# A Minibinder Against a GNAT Acetyltransferase, Swap by Swap

The target is an acetyltransferase (GNAT) domain-containing protein from Paracoccaceae, perhaps one domain of a longer chain. GNAT enzymes transfer an acetyl group from acetyl-CoA to their substrates.

Target sequence: MTTLRYRLATQADAGPLADLRVAAMRDSLIAAGRFDEDRARARLLDGFDPTLTTCVLRGGDLIGFYVLRPVPDGSHLDHFYLHPDHSGHGCGAQVMARIIAQAGGDITLGALKASPVNRFYLRHGFVPTYQDQHDIYYHRPGKA

Starting binder, 70 residues: LERAEKLFENPKTREFLKEAMELIEKEGLKNAAEIQTLVYKEFKKHFSKIDLIIFFHGVRAEFKERNGID

This is the structural model for those sequences.
Amino acid sequence: MTTLRYRLATQADAGPLADLRVAAMRDSLIAAGRFDEDRARARLLDGFDPTLTTCVLRGGDLIGFYVLRPVPDGSHLDHFYLHPDHSGHGCGAQVMARIIAQAGGDITLGALKASPVNRFYLRHGFVPTYQDQHDIYYHRPGKA
Amino acid sequence: LERAEKLFENPKTREFLKEAMELIEKEGLKNAAEIQTLVYKEFKKHFSKIDLIIFFHGVRAEFKERNGID
């Protein structure tokens, strides 16, 4: 098991986290014909709330983050990204287990249809509820 | 996904979608969690739990389409 550390973000993390989002989503957005670096950065920067953002570190390096926002009956997972150089070391499953525990209930999210992350969400109990041209939307029921 | 298609074929659901979009604009909402909170507050009485989640996702998708958001 790879040892991961977690800390809350600060406003100073906004730039590095936007860069990390660009790195994590680059291939999927290119495959979908939708890559635009400024828009990919803006998606993180617009509404950035460091108090809801958890940084994921390995060996002192920032390797990922997630944003878990409270909603009336659960949580919305707004962002969940690992840097491509660190995906595939079991880190995704480890972070997802933490996210599920932190949420403590229902989780909603959306993902690009072109992204391999869709299989990952299905494996972790997420059920598709809606789709549009580019995205699939998911719900993970919490315990009653 | 078939359930979502059936839900949004209903004219009442489409009317609710229009209402939701008007409220989002009025309130200046930007992110999925804000939209989810509004939808849950304003439309919970019209849907079962699962249909409310589906409706929220349809609203979120429409918002992204109208605003060119990924």

Where does the binder sit? Its site on the target is built largely from strands: Arg69 to Val71, His76, Thr108, Pro128 to Gln131, and Asp135 to His139. Helix residues Arg39 and Arg43 border it, as do loop residues Arg34, Pro72, Asp73, Asp106 and Asp132. So the surface mixes aromatic rings, a patch of arginines and several acids. The starting binder meets it with its first residue, its third and fourth helices, and its C-terminal loop.

Everything here about structure and binding is computed, not measured. Each variant is compared with the parent sequence, the best design so far.

## Ile53Val

Ile53, in the binder's fourth helix, rests against the target's His139. Would the Ile53Val variant bind better or worse than the parent sequence?

Better, by prediction, and the swap is kept. Val53 still touches His139, so the contacts alone don't explain the gain. Perhaps the slightly smaller greasy side chain simply fits better.

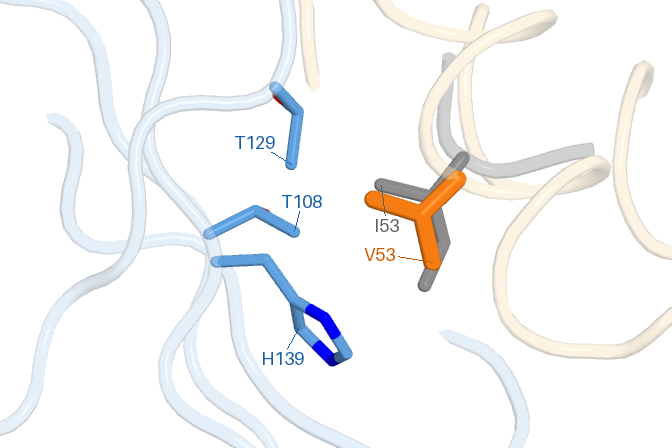
Ile53Val in close-up: old side chain gray, new one orange, and the target's Thr108, Thr129 and His139 blue. Only one of the repeated predictions is pictured each time, with dashes for its possible hydrogen bonds; the text follows the consensus of the predictions, so the two can differ.

## Ala32His with His57Ala

Ala32, in helix 3, touches the target's His76. His57, in helix 4, lies among Thr108, Tyr130, Tyr137 and Tyr138 and hydrogen-bonds to Thr129. True or false: with both swaps, the binder no longer binds as well as the parent sequence?

True; it is predicted to bind far less well, and the parent sequence stands. His32 gains a hydrogen bond to His76, but Ala57 keeps only Tyr130 and Tyr137. The likely cost is the lost histidine contacts, though the two swaps are not tested apart.

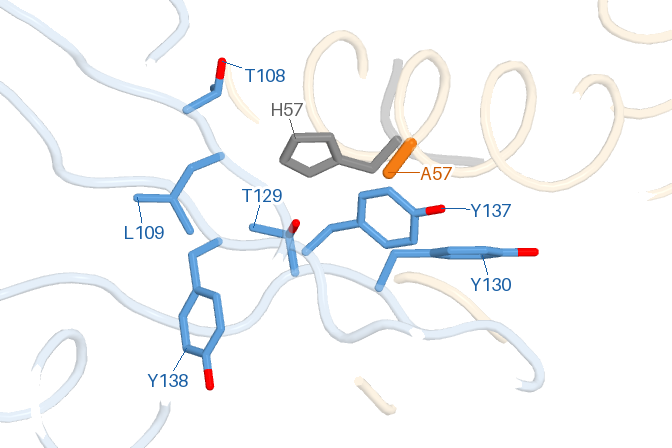
His57Ala in close-up, with the target's Thr108, Leu109, Thr129, Tyr130, Tyr137 and Tyr138.

## Leu1Phe with Gln36Tyr and Gly58Ala

Leu1 lies along the target's Pro128 to Gln131. Gln36, in helix 3, touches Val71 and hydrogen-bonds to Thr108, while Gly58, in helix 4, only grazes Tyr130. Tell me plainly: do these three swaps together help or harm binding?

They help, according to the model, and all three are carried forward. Phe1 reaches Ile136 as well, Tyr36 spreads over Val71, Pro72 and Asp73 with a hydrogen bond to Asp73, and Ala58 meets Tyr130 properly. Lys49 of the binder also gains a salt bridge to Asp73. Added contact area is a fair guess at the reason, but no single swap can claim the credit.

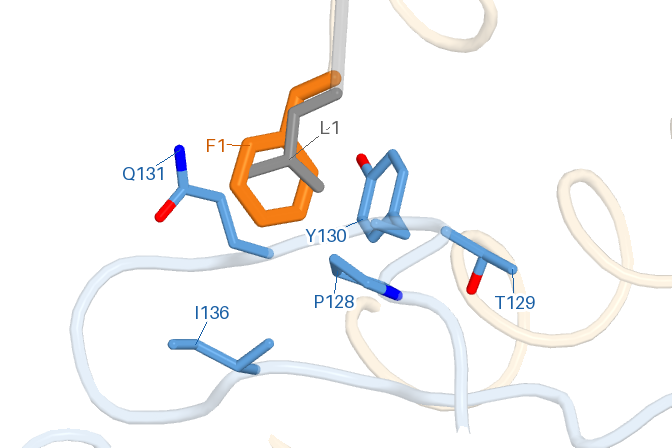
Leu1Phe in close-up, with the target's Pro128, Thr129, Tyr130, Gln131 and Ile136.

## Phe1Leu with Tyr40His and Arg60Trp

Phe1 covers the target's Pro128 to Gln131 and Ile136. Tyr40, in helix 3, touches Pro72 and Asp73. Arg60, in helix 4, sits near the target's Arg43, positive beside positive. Is this trio of swaps deleterious to binding?

No; it is predicted to be neutral, and the parent sequence stays as it was. Trp60 leaves the like charge behind and meets Tyr137, and His40 hydrogen-bonds to Asp73. Against that, Leu1 loses Ile136, and the binder's Tyr36 and Lys49 lose their contacts with Asp73. Gains and losses may roughly cancel.

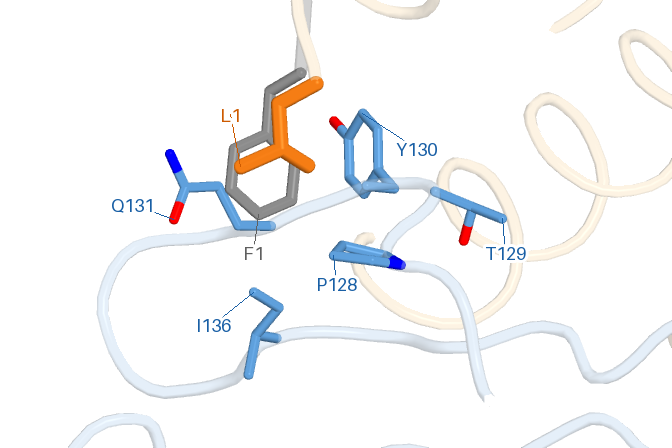
Phe1Leu in close-up, with the target's Pro128, Thr129, Tyr130, Gln131 and Ile136.

## Thr37Phe

Thr37, in helix 3, touches the target's Pro72. Would the Thr37Phe variant bind better or worse than the parent sequence?

Far worse, by prediction, so the swap is dropped. Phe37 touches Val71 as well as Pro72, yet the binder's Tyr36 and Lys49 both lose Asp73. The larger ring probably disturbs its neighbors more than its own contacts repay.

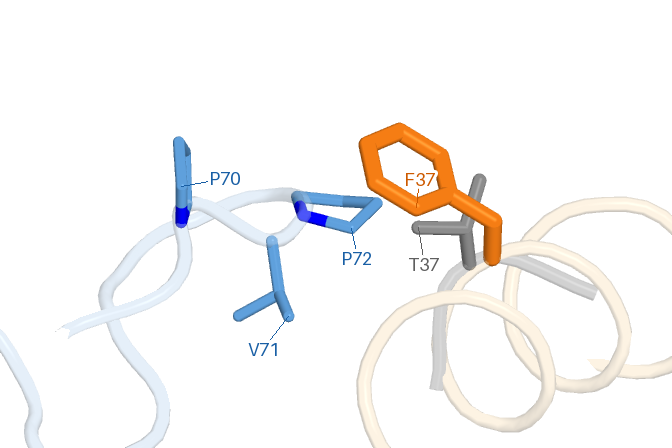
Thr37Phe in close-up, with the target's Pro70, Val71 and Pro72.

## Tyr40Arg with Asp70Thr

Tyr40 touches the target's Pro72 and Asp73. Asp70, in the C-terminal loop, forms salt bridges with Arg34 and Arg39, and its backbone hydrogen-bonds to Arg43. True or false: with these two swaps, the binder no longer binds as well as the parent sequence?

True; the computed binding is far weaker, and neither swap is kept. Arg40 gains a salt bridge to Asp73, but Thr70 has no charge to offer the target's arginines. It keeps contact with Arg34, and its backbone now bonds to Arg21. Losing the acid is a plausible cause, though Tyr40Arg may contribute.

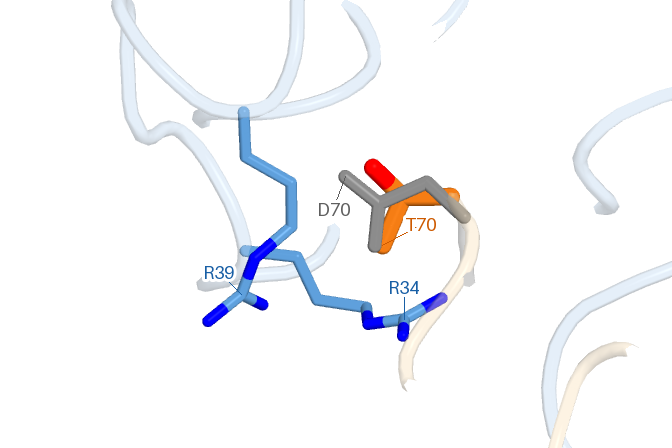
Asp70Thr in close-up, with the target's Arg34 and Arg39.

## Phe1Met with Arg60Trp

Phe1 still covers the target's Pro128 to Gln131 and Ile136, and Arg60 still sits near Arg43. Tell me plainly: does this pair of swaps help or harm binding?

It helps, the prediction says, and both swaps join the parent sequence. Met1 gives up Ile136 but keeps the rest of its strip. Trp60 meets Tyr137, and the binder's His57 and Lys64 add contacts with Thr129 and Tyr137. Trading a like charge for an aromatic ring beside a tyrosine is the likeliest benefit, but Trp60 was also in the neutral trio, so its partners matter.

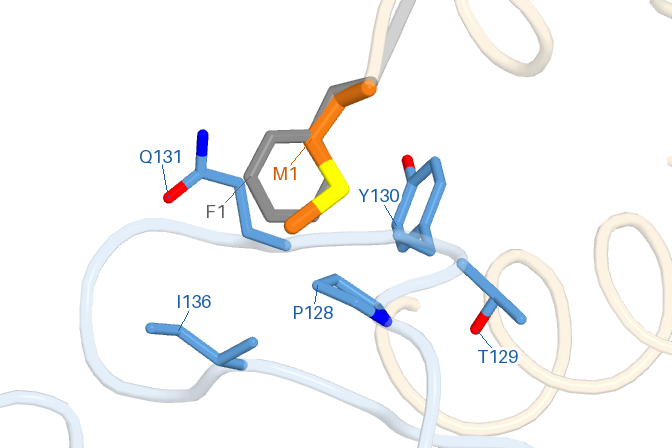
Phe1Met in close-up, with the target's Pro128, Thr129, Tyr130, Gln131 and Ile136.

## Met1Leu with Lys64Pro and Ile69Thr

Met1 lies along the target's Pro128 to Gln131. Lys64, in helix 4, touches Tyr137, hydrogen-bonds to it and pairs with Asp135. Ile69, in the C-terminal loop, skims Arg34, Arg39 and Arg43. Is this trio of swaps deleterious to binding?

Yes, it is predicted to be, and the parent sequence stands. Leu1 keeps Met1's contacts, but Pro64 does little more than brush Arg43. The binder also shifts on the target, and its Gly68 and Asp70 lose backbone hydrogen bonds to Arg39 and Arg43. Proline cannot replace lysine's charge and tends to disrupt helices, so it is the leading suspect, not a proven one.

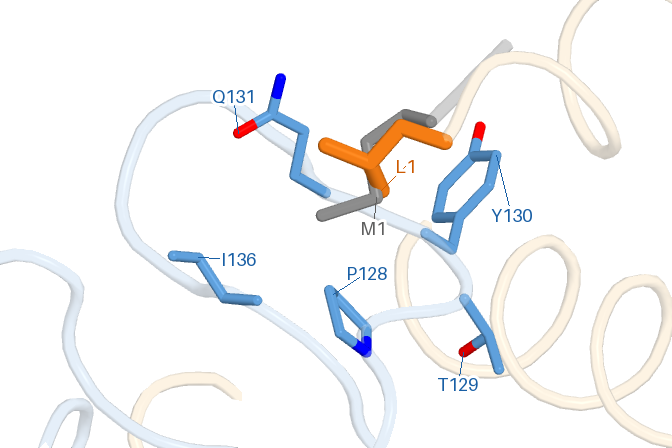
Met1Leu in close-up, with the target's Pro128, Thr129, Tyr130, Gln131 and Ile136.

## Ala33Ser with Tyr36Asp and Ala58Tyr

Ala33, in helix 3, touches the target's Arg69. Tyr36 covers Val71, Pro72 and Asp73 and hydrogen-bonds to Asp73. Ala58 touches Tyr130. Would this variant bind better or worse than the parent sequence?

Far worse, the model expects, and nothing is carried forward. Ser33 and Tyr58 keep the old contacts, while Asp36 holds only Val71. An acid facing the target's Asp73 is a poor match in charge, which may explain much of the loss, though the three swaps arrive together.

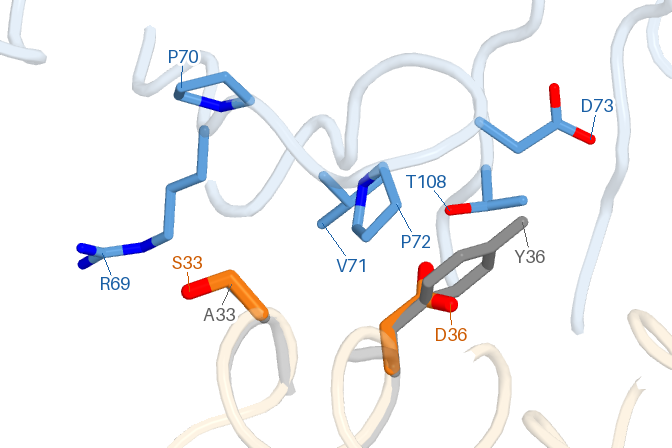
Tyr36Asp and Ala33Ser in close-up, with the target's Arg69, Pro70, Val71, Pro72, Asp73 and Thr108.

## Val53His

Val53 touches the target's His139. True or false: with Val53His, the binder no longer binds as well as the parent sequence?

True; the predicted binding is far weaker, and Val53 stays. His53 still touches His139, but Met1 loses Thr129 and Lys49 loses its salt bridge to Asp73. A larger, polar ring seems to suit this spot badly.

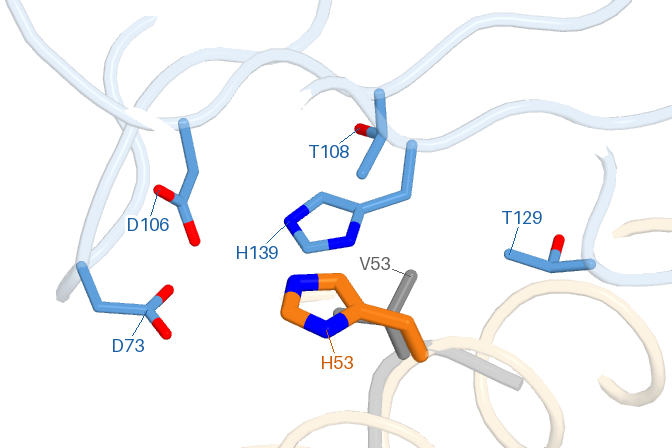
Val53His in close-up, with the target's Asp73, Asp106, Thr108, Thr129 and His139.

## Val53Ser

The same Val53, the same neighbor, His139, and now a small polar side chain. Tell me plainly: does Val53Ser help or harm binding?

It harms, and by a large margin in the prediction, so Val53 remains. Ser53 even gains a hydrogen bond to His139, yet Lys49 loses Asp73 and His57 loses its contact with Thr129. The new bond evidently doesn't make up for the lost greasy surface.

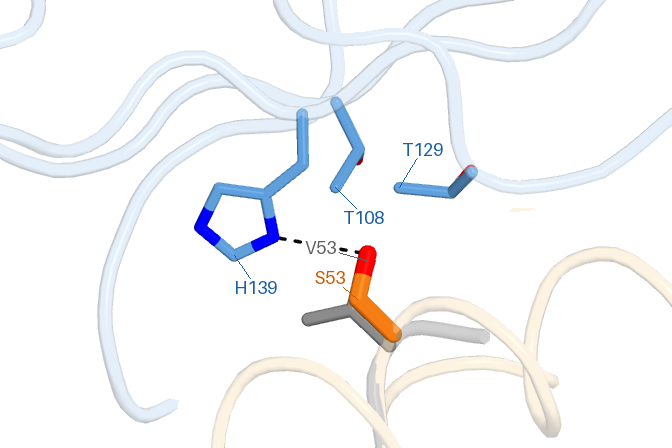
Val53Ser in close-up, with the target's Thr108, Thr129 and His139.

## Lys64Arg

Lys64 pairs with the target's Asp135, and both touches and hydrogen-bonds to Tyr137. Is Lys64Arg deleterious to binding?

No; it is predicted to be neutral, and the parent sequence keeps its lysine. Arg64 holds the salt bridge and the hydrogen bond, though it sits nearer the target's Arg43. The retained positive charge probably accounts for the even result.

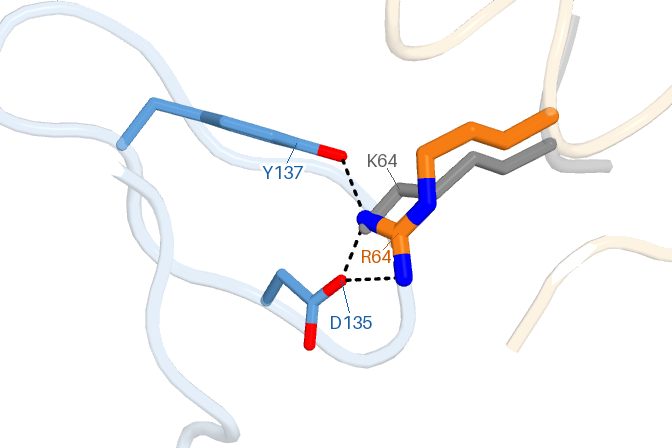
Lys64Arg in close-up, with the target's Asp135 and Tyr137.

## Thr37Trp with Val53Asn

Thr37 touches the target's Pro72, and Val53 touches His139. Would this variant bind better or worse than the parent sequence?

Far worse, by prediction; both swaps are dropped. Trp37 adds Val71 and a hydrogen bond to the backbone of Pro70, but the binder's Tyr36 and Tyr40 lose Asp73. Asn53 keeps His139. Bulk at 37 and polarity at 53 each look unfavorable, and this variant cannot separate them.

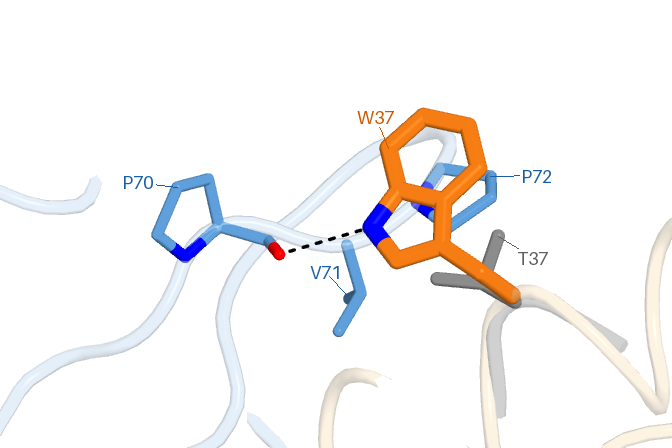
Thr37Trp in close-up, with the target's Pro70, Val71 and Pro72.

## Met1Leu with Tyr36Glu

Met1 covers the target's Pro128 to Gln131, and Tyr36 covers Val71 to Asp73 with its hydrogen bond to Asp73. True or false: with these two swaps, the binder no longer binds as well as the parent sequence?

True; it is expected to bind far less well, and the parent sequence stands. Leu1 keeps every contact of Met1. Glu36 keeps Val71 and finds a hydrogen bond to Thr108, but it gives up Pro72 and Asp73. The lost ring and the added negative charge near Asp73 are the likely trouble.

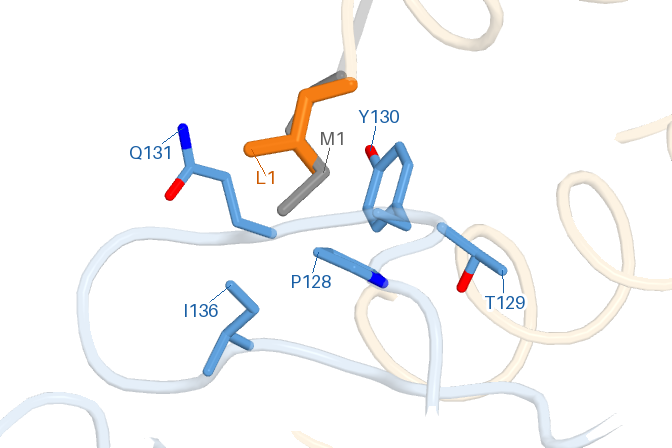
Met1Leu in close-up, with the target's Pro128, Thr129, Tyr130, Gln131 and Ile136.

## Lys49His with Lys64Ser and Ile69Lys

Lys49, in helix 4, forms salt bridges with the target's Asp73 and Asp106. Lys64 holds Asp135 and Tyr137, and Ile69 skims the three arginines. Tell me plainly: do these swaps help or harm binding?

They harm it, the prediction says, and none is kept. His49 hydrogen-bonds to both acids in place of the salt bridges, Ser64 holds nothing steadily, and Lys69 only grazes Arg34. Weakened charge pairing with the target's acids is the probable reason, with the blame unassigned among the three.

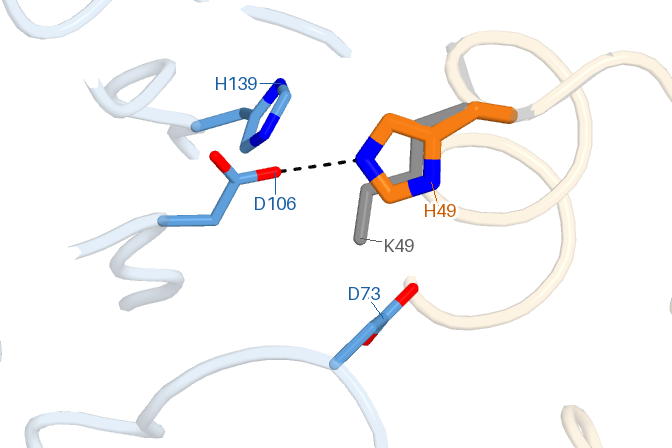
Lys49His in close-up, with the target's Asp73, Asp106 and His139.

## Met1Leu with Ala33Met and Trp60Met

Met1 lies along the target's Pro128 to Gln131, Ala33 touches Arg69, and Trp60 touches Tyr137. Is this trio of swaps deleterious to binding?

Yes, strongly so by prediction, and the parent sequence is unchanged. Leu1 matches Met1's contacts, but Met33 leaves Arg69 for Pro70, and Met60 scarcely reaches Tyr137. Tyr36 and Lys49 lose Asp73 as well. Extra bulk at 33 and the missing ring at 60 are both candidates.

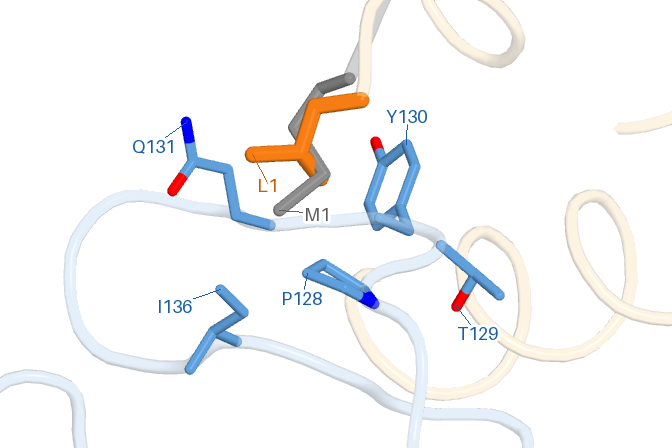
Met1Leu in close-up, with the target's Pro128, Thr129, Tyr130, Gln131 and Ile136.

## Arg3Glu with Ala4Ile

Both residues sit in the binder's first helix. Arg3 has no steady contact with the target, and Ala4 just skims Thr129 and Tyr130. Would this variant bind better or worse than the parent sequence?

Worse, by prediction, so neither swap is adopted. Ile4 makes fuller contact with Thr129 and Tyr130, while Met1 loses Gln131. Those contacts don't clearly explain the decline.

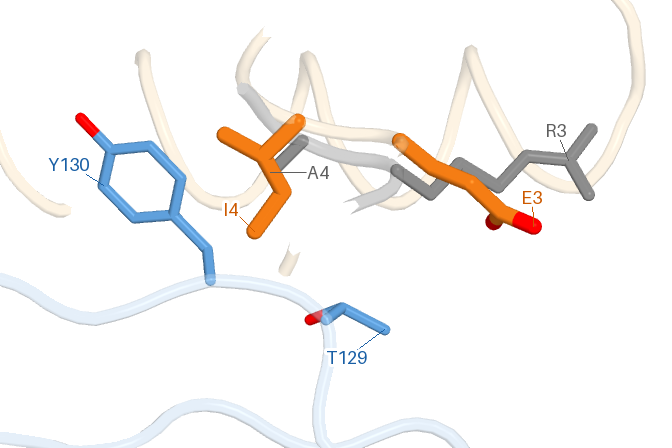
Ala4Ile and Arg3Glu in close-up, with the target's Thr129 and Tyr130.

## Ile54Asn with Ala58Ser

Ile54 touches the target's Thr129, and Ala58 touches Tyr130, both from helix 4. True or false: with these two swaps, the binder no longer binds as well as the parent sequence?

True; the modelled binding is weaker, and both old residues stay. Asn54 and Ser58 keep their contacts, but Met1 loses Thr129. Putting polar groups where greasy ones sat is a reasonable suspect, shared between the two.

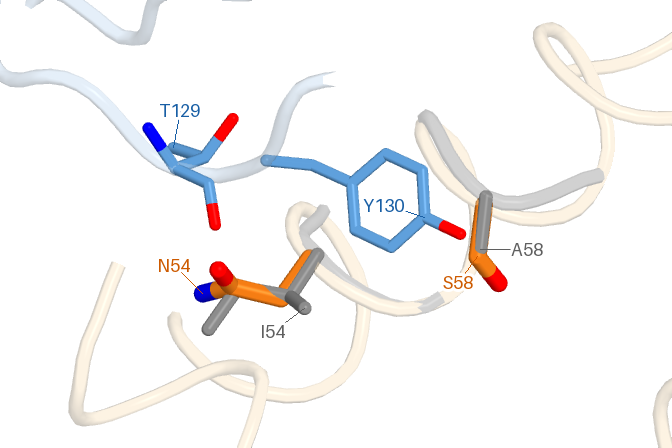
Ile54Asn and Ala58Ser in close-up, with the target's Thr129 and Tyr130.

## The best design

The best design is therefore the parent sequence left by Phe1Met with Arg60Trp. It differs from the starting binder by Leu1Met, Gln36Tyr, Ile53Val, Gly58Ala and Arg60Trp, and is predicted to bind far better.

Final binder: MERAEKLFENPKTREFLKEAMELIEKEGLKNAAEIYTLVYKEFKKHFSKIDLVIFFHAVWAEFKERNGID

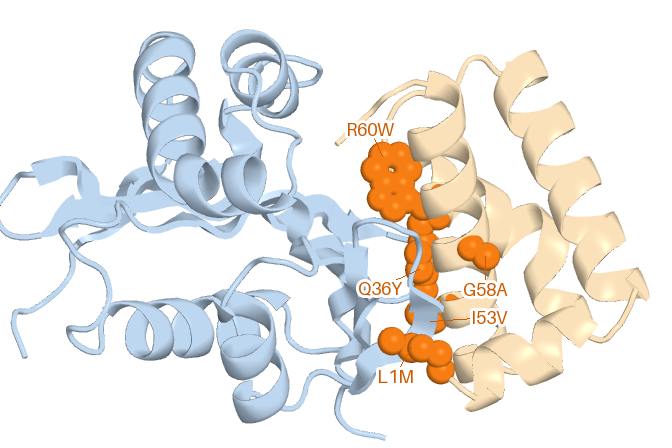
The whole final complex, target pale blue and binder pale orange, with the side chains that differ from the start as orange spheres.

## What this target wants from a binder

What do the predictions favor? The clearest lesson is at position 53, beside the target's His139: a small greasy residue, with valine ahead of isoleucine. Histidine and serine each fail there alone, even when contact with His139 survives. Position 37, beside Pro72, favors a small threonine; phenylalanine alone does great harm.

At 36, tyrosine suits Val71, Pro72 and Asp73, and acids are best avoided, though they were only tried in company. At 64, positive charge serves Asp135, and lysine and arginine look interchangeable. Lysine at 49, facing Asp73 and Asp106, and aspartate at 70, facing Arg34 and Arg39, follow the same logic of opposite charges, with less certainty because their replacements came with other swaps.

The evidence is also mixed together for His57 amid the tyrosines, Trp60 against Tyr137, and the greasy residues at 1, 54 and 58 along Pro128 to Gln131. Keeping them is the favored course. The broader caution is that a new contact, even a new hydrogen bond, doesn't guarantee better predicted binding if its neighbors lose theirs.